# Shaping a minibinder for a blue copper domain protein

The target is a bacterial blue (type 1) copper domain-containing protein.

Target sequence: MKNLFILTISVLLITSCAKSDNDDDDSYSSSTSGNNSDSSNISDNATTFTVTVSYGKYYLDGVSTKSIKLKKGNTYYFDLSHSSTNTHPFFISTSSSGGNYNDEYTSGITNSRETTGTLTFVIPSNLSSNLYYNCGAHSGMGGLITIE

Starting binder sequence: QSKKKLSKKELKKLFDEALDFIVKNNSKKELEKLFKKDPWSAMMMFFSYLRKRINEENVHLLMDIVSKETPGGFKNDDDVTKYVIKEIFKKMQ

Here is the predicted structure of the unmutated complex.
Amino acid sequence: MKNLFILTISVLLITSCAKSDNDDDDSYSSSTSGNNSDSSNISDNATTFTVTVSYGKYYLDGVSTKSIKLKKGNTYYFDLSHSSTNTHPFFISTSSSGGNYNDEYTSGITNSRETTGTLTFVIPSNLSSNLYYNCGAHSGMGGLITIE
Amino acid sequence: QSKKKLSKKELKKLFDEALDFIVKNNSKKELEKLFKKDPWSAMMMFFSYLRKRINEENVHLLMDIVSKETPGGFKNDDDVTKYVIKEIFKKMQ
């Protein structure tokens, strides 16, 4: 199929993507491991984020330093099985700094500080402040978690 | 453009420019002291320079080129950090 679309206009779109992050999208399709890995670990509203690292930044579902929104009472999974995370212990924090565990948040969390496997986060219903995901080995490496 | 893939020549020029910026703005003694305490800072200085100028796709293209030119490539970010530190001091020679 090759709809040789009316490309004259397509050329003008090359300026489109000048923007920042999280407008992206699709990548959260949780194509992680066999589509049903989610279903083996899930609650009804579970969402799995595939975590990778490139040159000092976390990517969630292919989006650099993605800001994510998590709902109170829901369960979320951070899939660390990609080899790029092997030197980056992943944890949840109350501050954006990372590089140590002084501000680690642990309530509802399983497998914190791991470089592989899956971190599971059951969001406490009484959680009222934003959090961050961070690397324990490297300061400045992480992103925002908004709790709603 | 920001979405356009840069050529190998353009990417290697940016690589050299990033190293030049670091060595021009820091003394050897300062960098030795900093990288001994925190080798990761070399990674941050280098990639911060690149990321202000090119998008993530081009960062990856550059580092793929460099990885292929490096015996054994890079297994992880620690390898990249050591490589960047080596290139910085090589530039200062």

Every structure and binding outcome described here is predicted by computer, not measured.

## Around the target's Tyr55 and Tyr59

Q: Step 1 is F47Q/R53H/V84I. Binder Phe47 rests against target Tyr55, while binder Arg53 and Val84 make no lasting contact. What happens?

A: The combination is predicted to be harmful, so the starting sequence remains the best design so far. The binder shifts, Gln47 only grazes Tyr55, and His53 and Ile84 stay out of contact. Lost aromatic packing may matter in this setting, but no single substitution can be blamed.

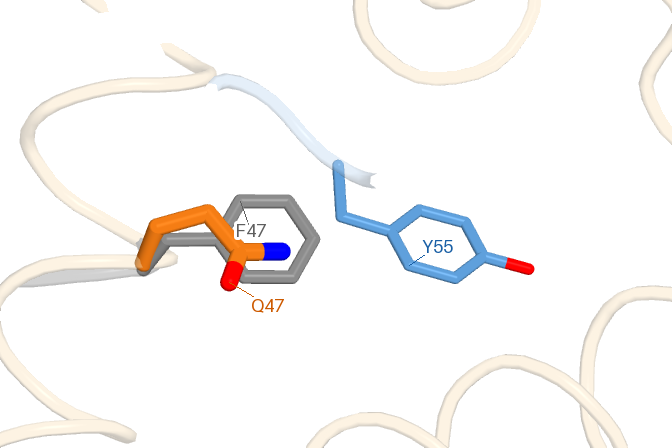
F47Q beside target Tyr55, with the old side chain in gray, the new one in orange and target residues in blue. The close-ups each come from a single predicted structure, whose polar contacts are dashed; the text counts only contacts that most of the models share.

Q: Binder Glu56 hydrogen-bonds to target Tyr59, binder Met63 lies against target Tyr55, and binder Ser2 has no regular partner. How does step 2, S2K/E56F/M63Y, fare?

A: It is predicted to be very harmful and is dropped. The binder can no longer be placed reliably on the target. Phenylalanine cannot make glutamate's hydrogen bond, and a rigid tyrosine may not fit where methionine does.

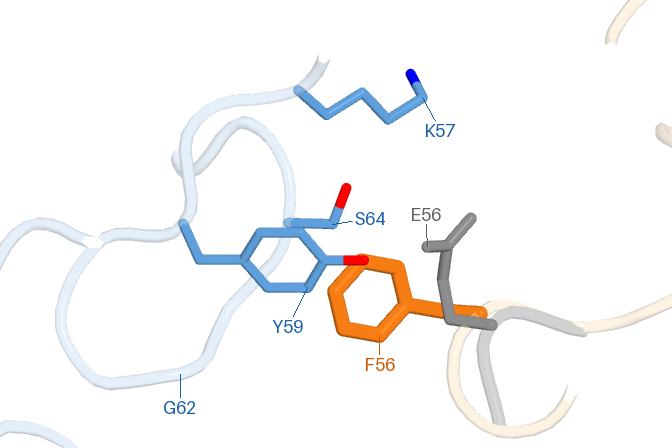
E56F overlaid on the earlier pose, near target Lys57, Tyr59 and Ser64.

## Binder Asp77 and the target's Tyr55–Gly56 loop

Q: In helix 5, binder Asp77 touches target Tyr55 and hydrogen-bonds to the backbone of target Gly56. Binder Gln1 makes no consistent contact. What does step 3, Q1M/D77F, do?

A: This pair is predicted to be severely harmful, leaving no trustworthy binding arrangement, and is discarded. D77F is the likelier cause, since it replaces a small hydrogen-bond acceptor with a bulky nonpolar ring next to the target's backbone.

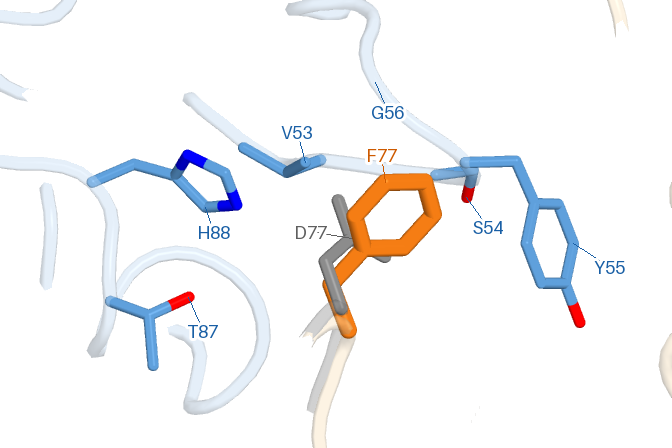
D77F overlaid on the earlier pose, near target Tyr55, Gly56 and His88.

Q: Step 4 is R51Q/D77L/D78G. Binder Arg51 hydrogen-bonds to target Tyr55's backbone and leans on that residue and target Lys57. Binder Asp77 holds the same loop, and binder Asp78 brushes target Thr87. What follows?

A: The prediction is again very harmful, with no clear placement, and nothing is kept. Leucine is close to aspartate in shape but its side chain cannot hydrogen-bond. Polarity may therefore matter at position 77, though the other substitutions cloud the comparison.

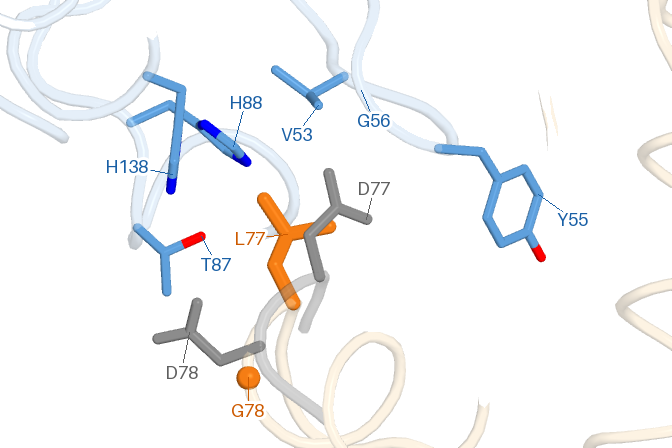
D77L and D78G overlaid on the earlier pose, near target Gly56, Thr87 and His88.

Q: Binder Arg51, Met63 and Asp77 reach target Tyr55 from three different helices. What about R51A/M63L/D77H, in step 5?

A: Together they are predicted to be highly harmful and are set aside. No dependable complex emerges. Alanine loses arginine's reach and histidine is larger than aspartate, so both bonds to the loop's backbone may fail together.

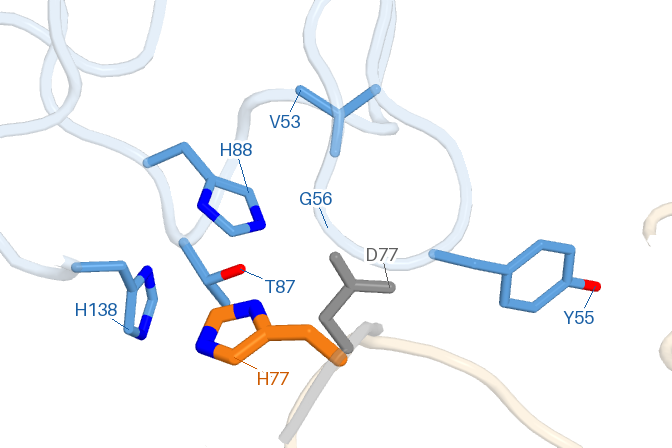
D77H overlaid on the earlier pose, near target Tyr55, Gly56 and His88.

## From the target's histidines across to Tyr59

Q: Binder Trp40 sits against target Gly56, His88 and His138, and binder Phe47 against target Tyr55. Binder Asn76, in a loop, has no stable contact. How does step 6, W40F/F47L/N76E, turn out?

A: It is predicted to be harmful and is not adopted. Phe40 and Leu47 keep the same partners in a shifted pose, and Glu76 gains none. The contacts do not explain the decline, although the smaller side chains may cover their partners less fully.

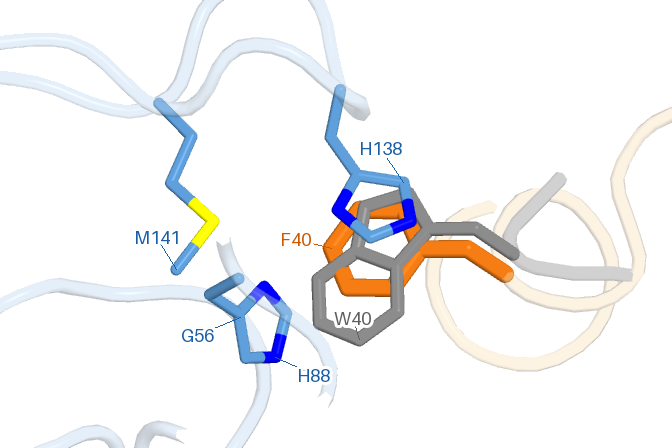
W40F beside target Gly56, His88, His138 and Met141.

Q: In helix 4, binder Val59 just skims target Tyr55. What comes of V59F alone, in step 7?

A: The substitution is predicted to be harmful, so valine stays. Phe59 does press against Tyr55, but the binder moves and its Met43 loses that contact. The added ring seems to disturb the packing that is already there.

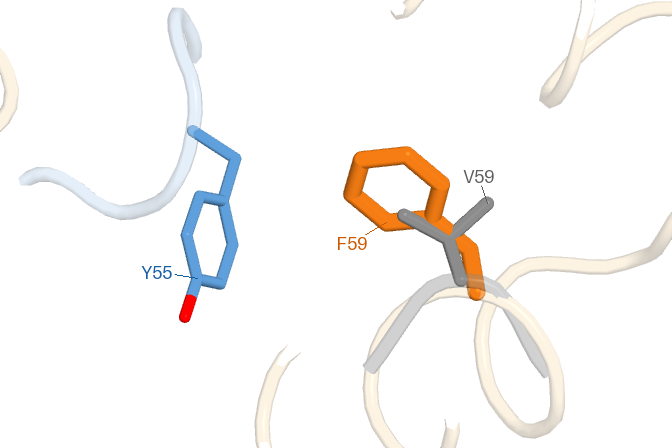
V59F beside target Tyr55.

Q: Step 8, W40N/N76T/D77K, changes the binder's uninvolved Asn76 along with Trp40 and Asp77, which both meet target Gly56. What is the effect?

A: A very harmful one is predicted, and the variant, which has no credible pose, is rejected. Asparagine offers little of tryptophan's broad surface, while lysine puts a long, positive donor in place of a short, negative acceptor. Either could loosen the hold on Gly56.

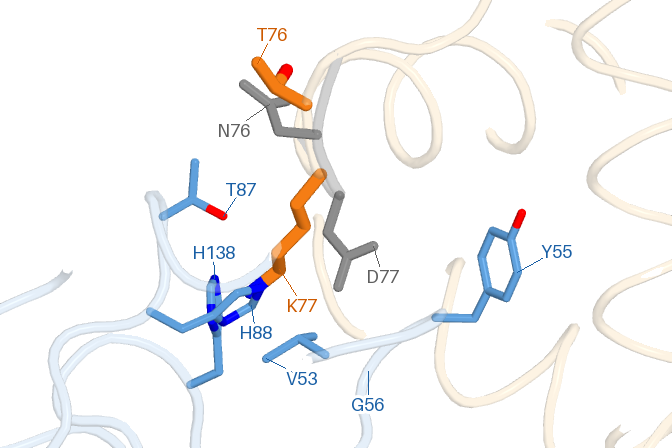
D77K and N76T overlaid on the earlier pose, near target Gly56, Thr87 and His88.

Q: Binder Phe47 and Arg51 both contact target Tyr55, and binder Asp78 lightly touches target Thr87. Where does step 9, F47A/R51Y/D78Y, lead?

A: The trio is predicted to be strongly harmful and goes no further. Its position on the target is uncertain. Removing the ring at 47 while replacing the flexible arginine probably undermines the fit of helix 3, and Tyr78 may add crowding.

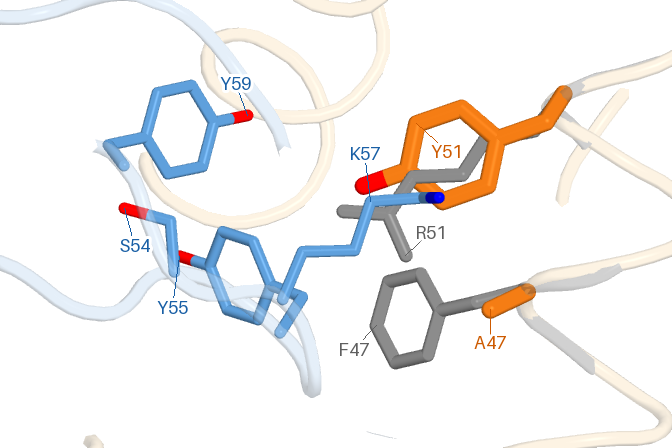
R51Y and F47A overlaid on the earlier pose, near target Ser54, Tyr55 and Lys57.

Q: Step 10 is R51Q by itself, at the binder arginine that bonds to target Tyr55's backbone and lies along target Lys57. How does glutamine compare?

A: Glutamine is predicted to be harmful, and arginine is retained. Gln51 hardly reaches either residue. As the pose shifts, binder Trp40 meets target Met141, and binder Glu56 gains a salt bridge to target Lys57 and a hydrogen bond to target Ser64. These gains apparently cannot repay the lost backbone bond and packing.

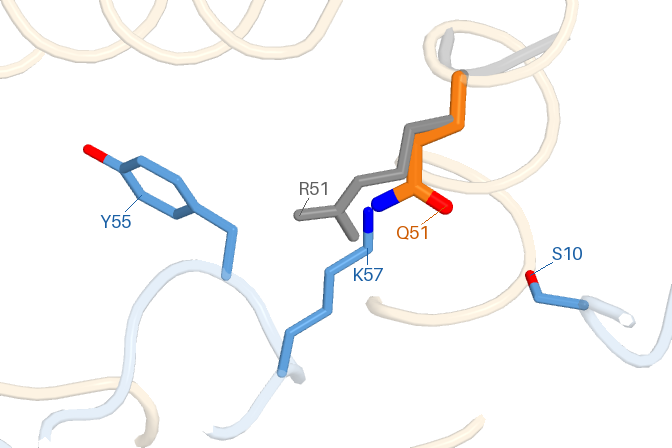
R51Q beside target Ser10, Tyr55 and Lys57.

Q: Binder Phe47 contacts target Tyr55, and binder Glu56 bonds to target Tyr59. What does step 11, F47Y/E56K, bring?

A: The pair is predicted to be very harmful and is abandoned, with no convincing pose found. The binder's new Lys56 may lose the bond to Tyr59 and repel target Lys57, though the added hydroxyl at 47 could also contribute.

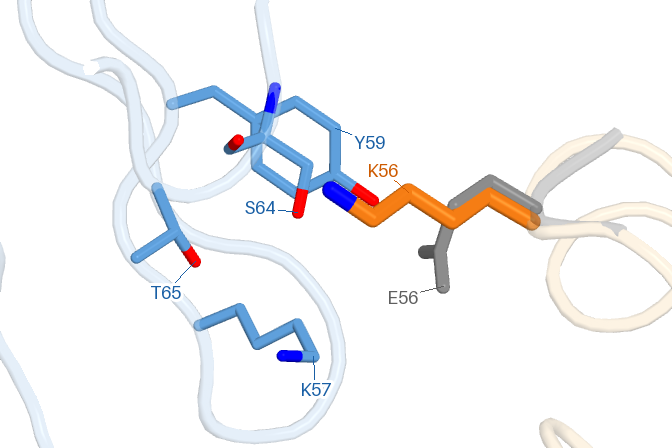
E56K overlaid on the earlier pose, near target Lys57, Tyr59 and Ser64.

Q: Step 12 is E32K/W40S/E56Q. On the binder, Glu32 has no regular contact, Trp40 covers target Gly56, His88 and His138, and Glu56 pairs with target Tyr59. What results?

A: These substitutions are predicted to be severely harmful, and none is kept. The binding arrangement becomes uncertain. Glutamine can still hydrogen-bond, so shrinking tryptophan to serine is a plausible main cause, but the charge changes are not ruled out.

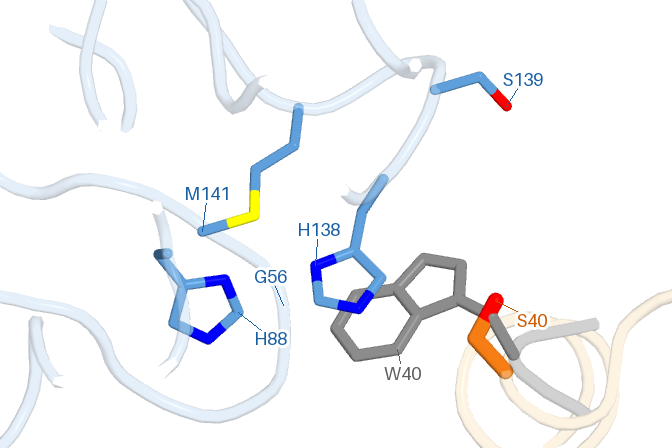
W40S overlaid on the earlier pose, near target Gly56, His88 and His138.

Q: Binder Gln1 and Ser2 do not engage the target, whereas binder Phe47 meets target Tyr55. How does step 13, Q1N/S2P/F47L, compare?

A: It is predicted to be harmless but brings no gain, so the starting sequence is still the best design so far. Leu47 keeps the Tyr55 contact, and the first two residues remain free. In the shifted pose, binder Asp64 hydrogen-bonds to Tyr55 while binder Met43 lets go of it. Position 47 seems not to require a ring.

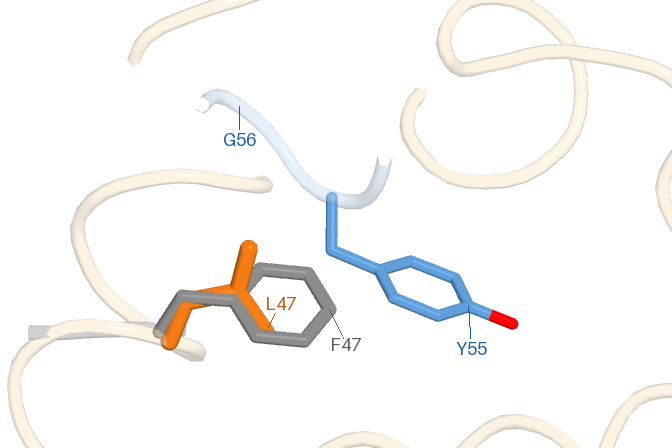
F47L beside target Tyr55 and Gly56.

Q: Step 14, W40L/F47Y/E56K, alters binder Trp40 at the target's histidines, Phe47 at target Tyr55 and Glu56 at target Tyr59. What is the verdict?

A: Predicted to be very harmful, this variant lacks a reliable pose and is dropped. F47Y/E56K already fares that badly in step 11, so little can be learned about leucine at position 40.

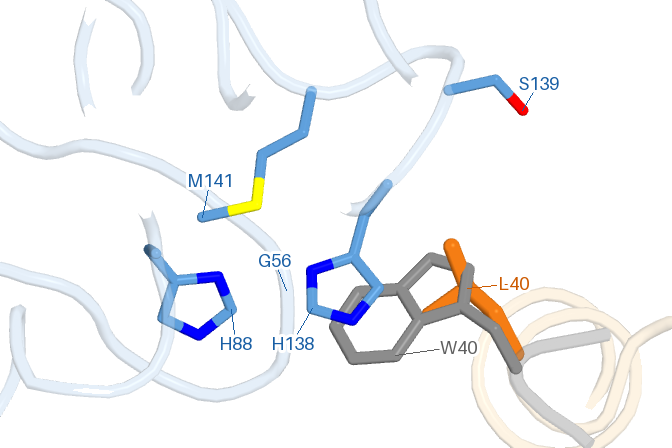
W40L overlaid on the earlier pose, near target Gly56, His88 and His138.

## The Tyr55 pocket and its rim

Q: Binder Val80, in helix 5, nestles against target Tyr55. What does V80F do in step 15?

A: The change is predicted to be harmful, and Val80 stays. The binder moves and Phe80 has no lasting target contact, although binder Asp78 gains a hydrogen bond to target His138. The ring is probably too large for the space valine fills.

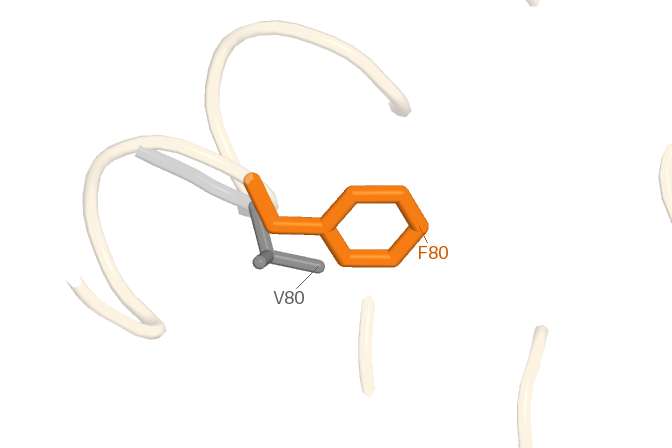
V80F, with no target residue near enough to be drawn.

Q: Binder Ser41 follows Trp40 in helix 3 and makes no consistent contact with the target. What comes of S41K, in step 16?

A: Lysine is predicted to be helpful, and this variant becomes the best design so far. The pose shifts, yet Lys41 has no stable partner either, so the contacts leave the gain unexplained. One possibility is that lysine, which suits a helix better than serine does, steadies helix 3.

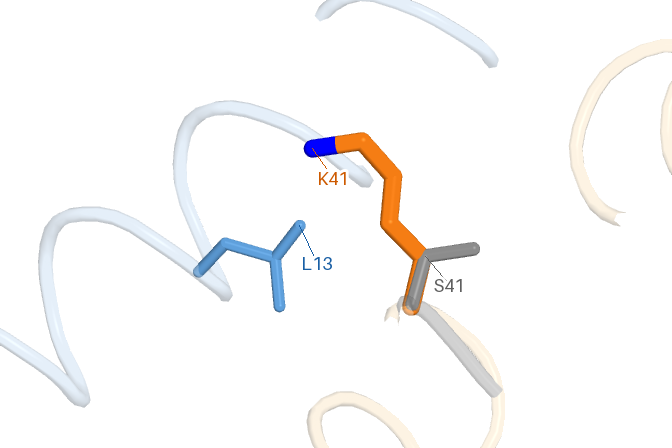
S41K with target Leu13.

Q: Step 17 adds F47Q/S48D to the design carrying S41K. Binder Phe47 lies against target Tyr55, and its neighbor Ser48 has no regular contact. How does the pair fare?

A: It is predicted to be helpful, and both substitutions are carried forward. Gln47 only brushes Tyr55, and Asp48 finds no steady partner. As the binder resettles, its Trp40 leaves target His88 and hydrogen-bonds to the backbone of target Ser139, while its His60 touches and hydrogen-bonds to target Ser54. These indirect gains may explain the benefit. F47Q also belongs to the harmful step 1, so its value may depend on its company, or S48D may outweigh its cost.

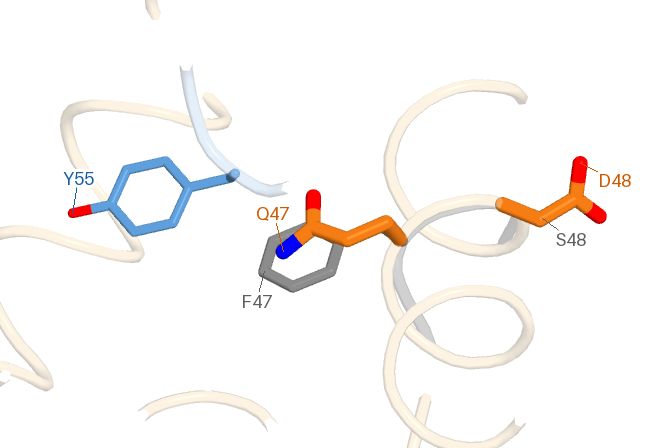
S48D and F47Q with target Tyr55.

Q: Step 18 adds M43F/I65T/V84I. Binder Met43 has by now lost its contact with target Tyr55, and binder Ile65 and Val84 have no lasting target contacts either. What happens?

A: The set is predicted to be helpful, and all three are kept. Phe43 lies against target Tyr55 and Gly56, while Thr65 and Ile84 remain out of contact. The pose adjusts, and binder Asp64 hydrogen-bonds to Tyr55. In exchange, binder Arg51 approaches the like charge of target Lys57 and loses a bond to target Ser54's backbone, and binder His60 stops packing against Ser54. The new ring is a plausible source of the gain, but it is never tested alone.

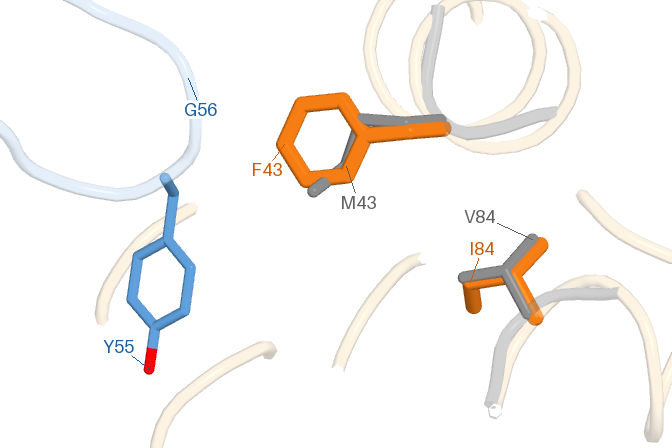
M43F and V84I with target Tyr55 and Gly56.

## The interface as a whole

The best design overall carries S41K/M43F/F47Q/S48D/I65T/V84I. It is predicted to be far better than the start, and its interface is modelled with confidence.

Final binder sequence: QSKKKLSKKELKKLFDEALDFIVKNNSKKELEKLFKKDPWKAFMMFQDYLRKRINEENVHLLMDTVSKETPGGFKNDDDVTKYIIKEIFKKMQ

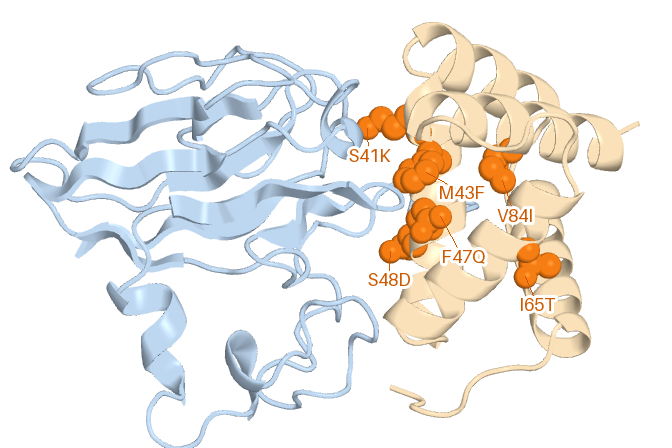
The final complex, with the target in pale blue, the binder in pale orange and side chains that differ from the start as orange spheres.

The predictions favor a binder that surrounds target Tyr55. Binder Phe43, His60, Met63 and Val80 supply the packing, and Asp64 adds a hydrogen bond. The backbone of that target loop is held by a long donor, binder Arg51, and a short acceptor, binder Asp77, which also bonds to target His88.

On one flank, they favor a broad aromatic side chain, binder Trp40, against target Gly56, His138 and Ser139, with binder Asp78 also bonding to His138. On the other, they favor an acidic one, binder Glu56, bonding to target Tyr59 and Ser64. Binder position 47 is more forgiving, and lysine is preferred to serine at 41 despite making no steady contact.

The predictions disfavor phenylalanine at binder positions 59 and 80 and glutamine at 51, each tested alone. Every variant that replaces Trp40, Glu56 or Asp77 is also predicted to be harmful, though always alongside other substitutions. Extra bulk near target Tyr55 appears useful only where it leaves the surrounding packing and the bonds to the Tyr55–Gly56 backbone in place.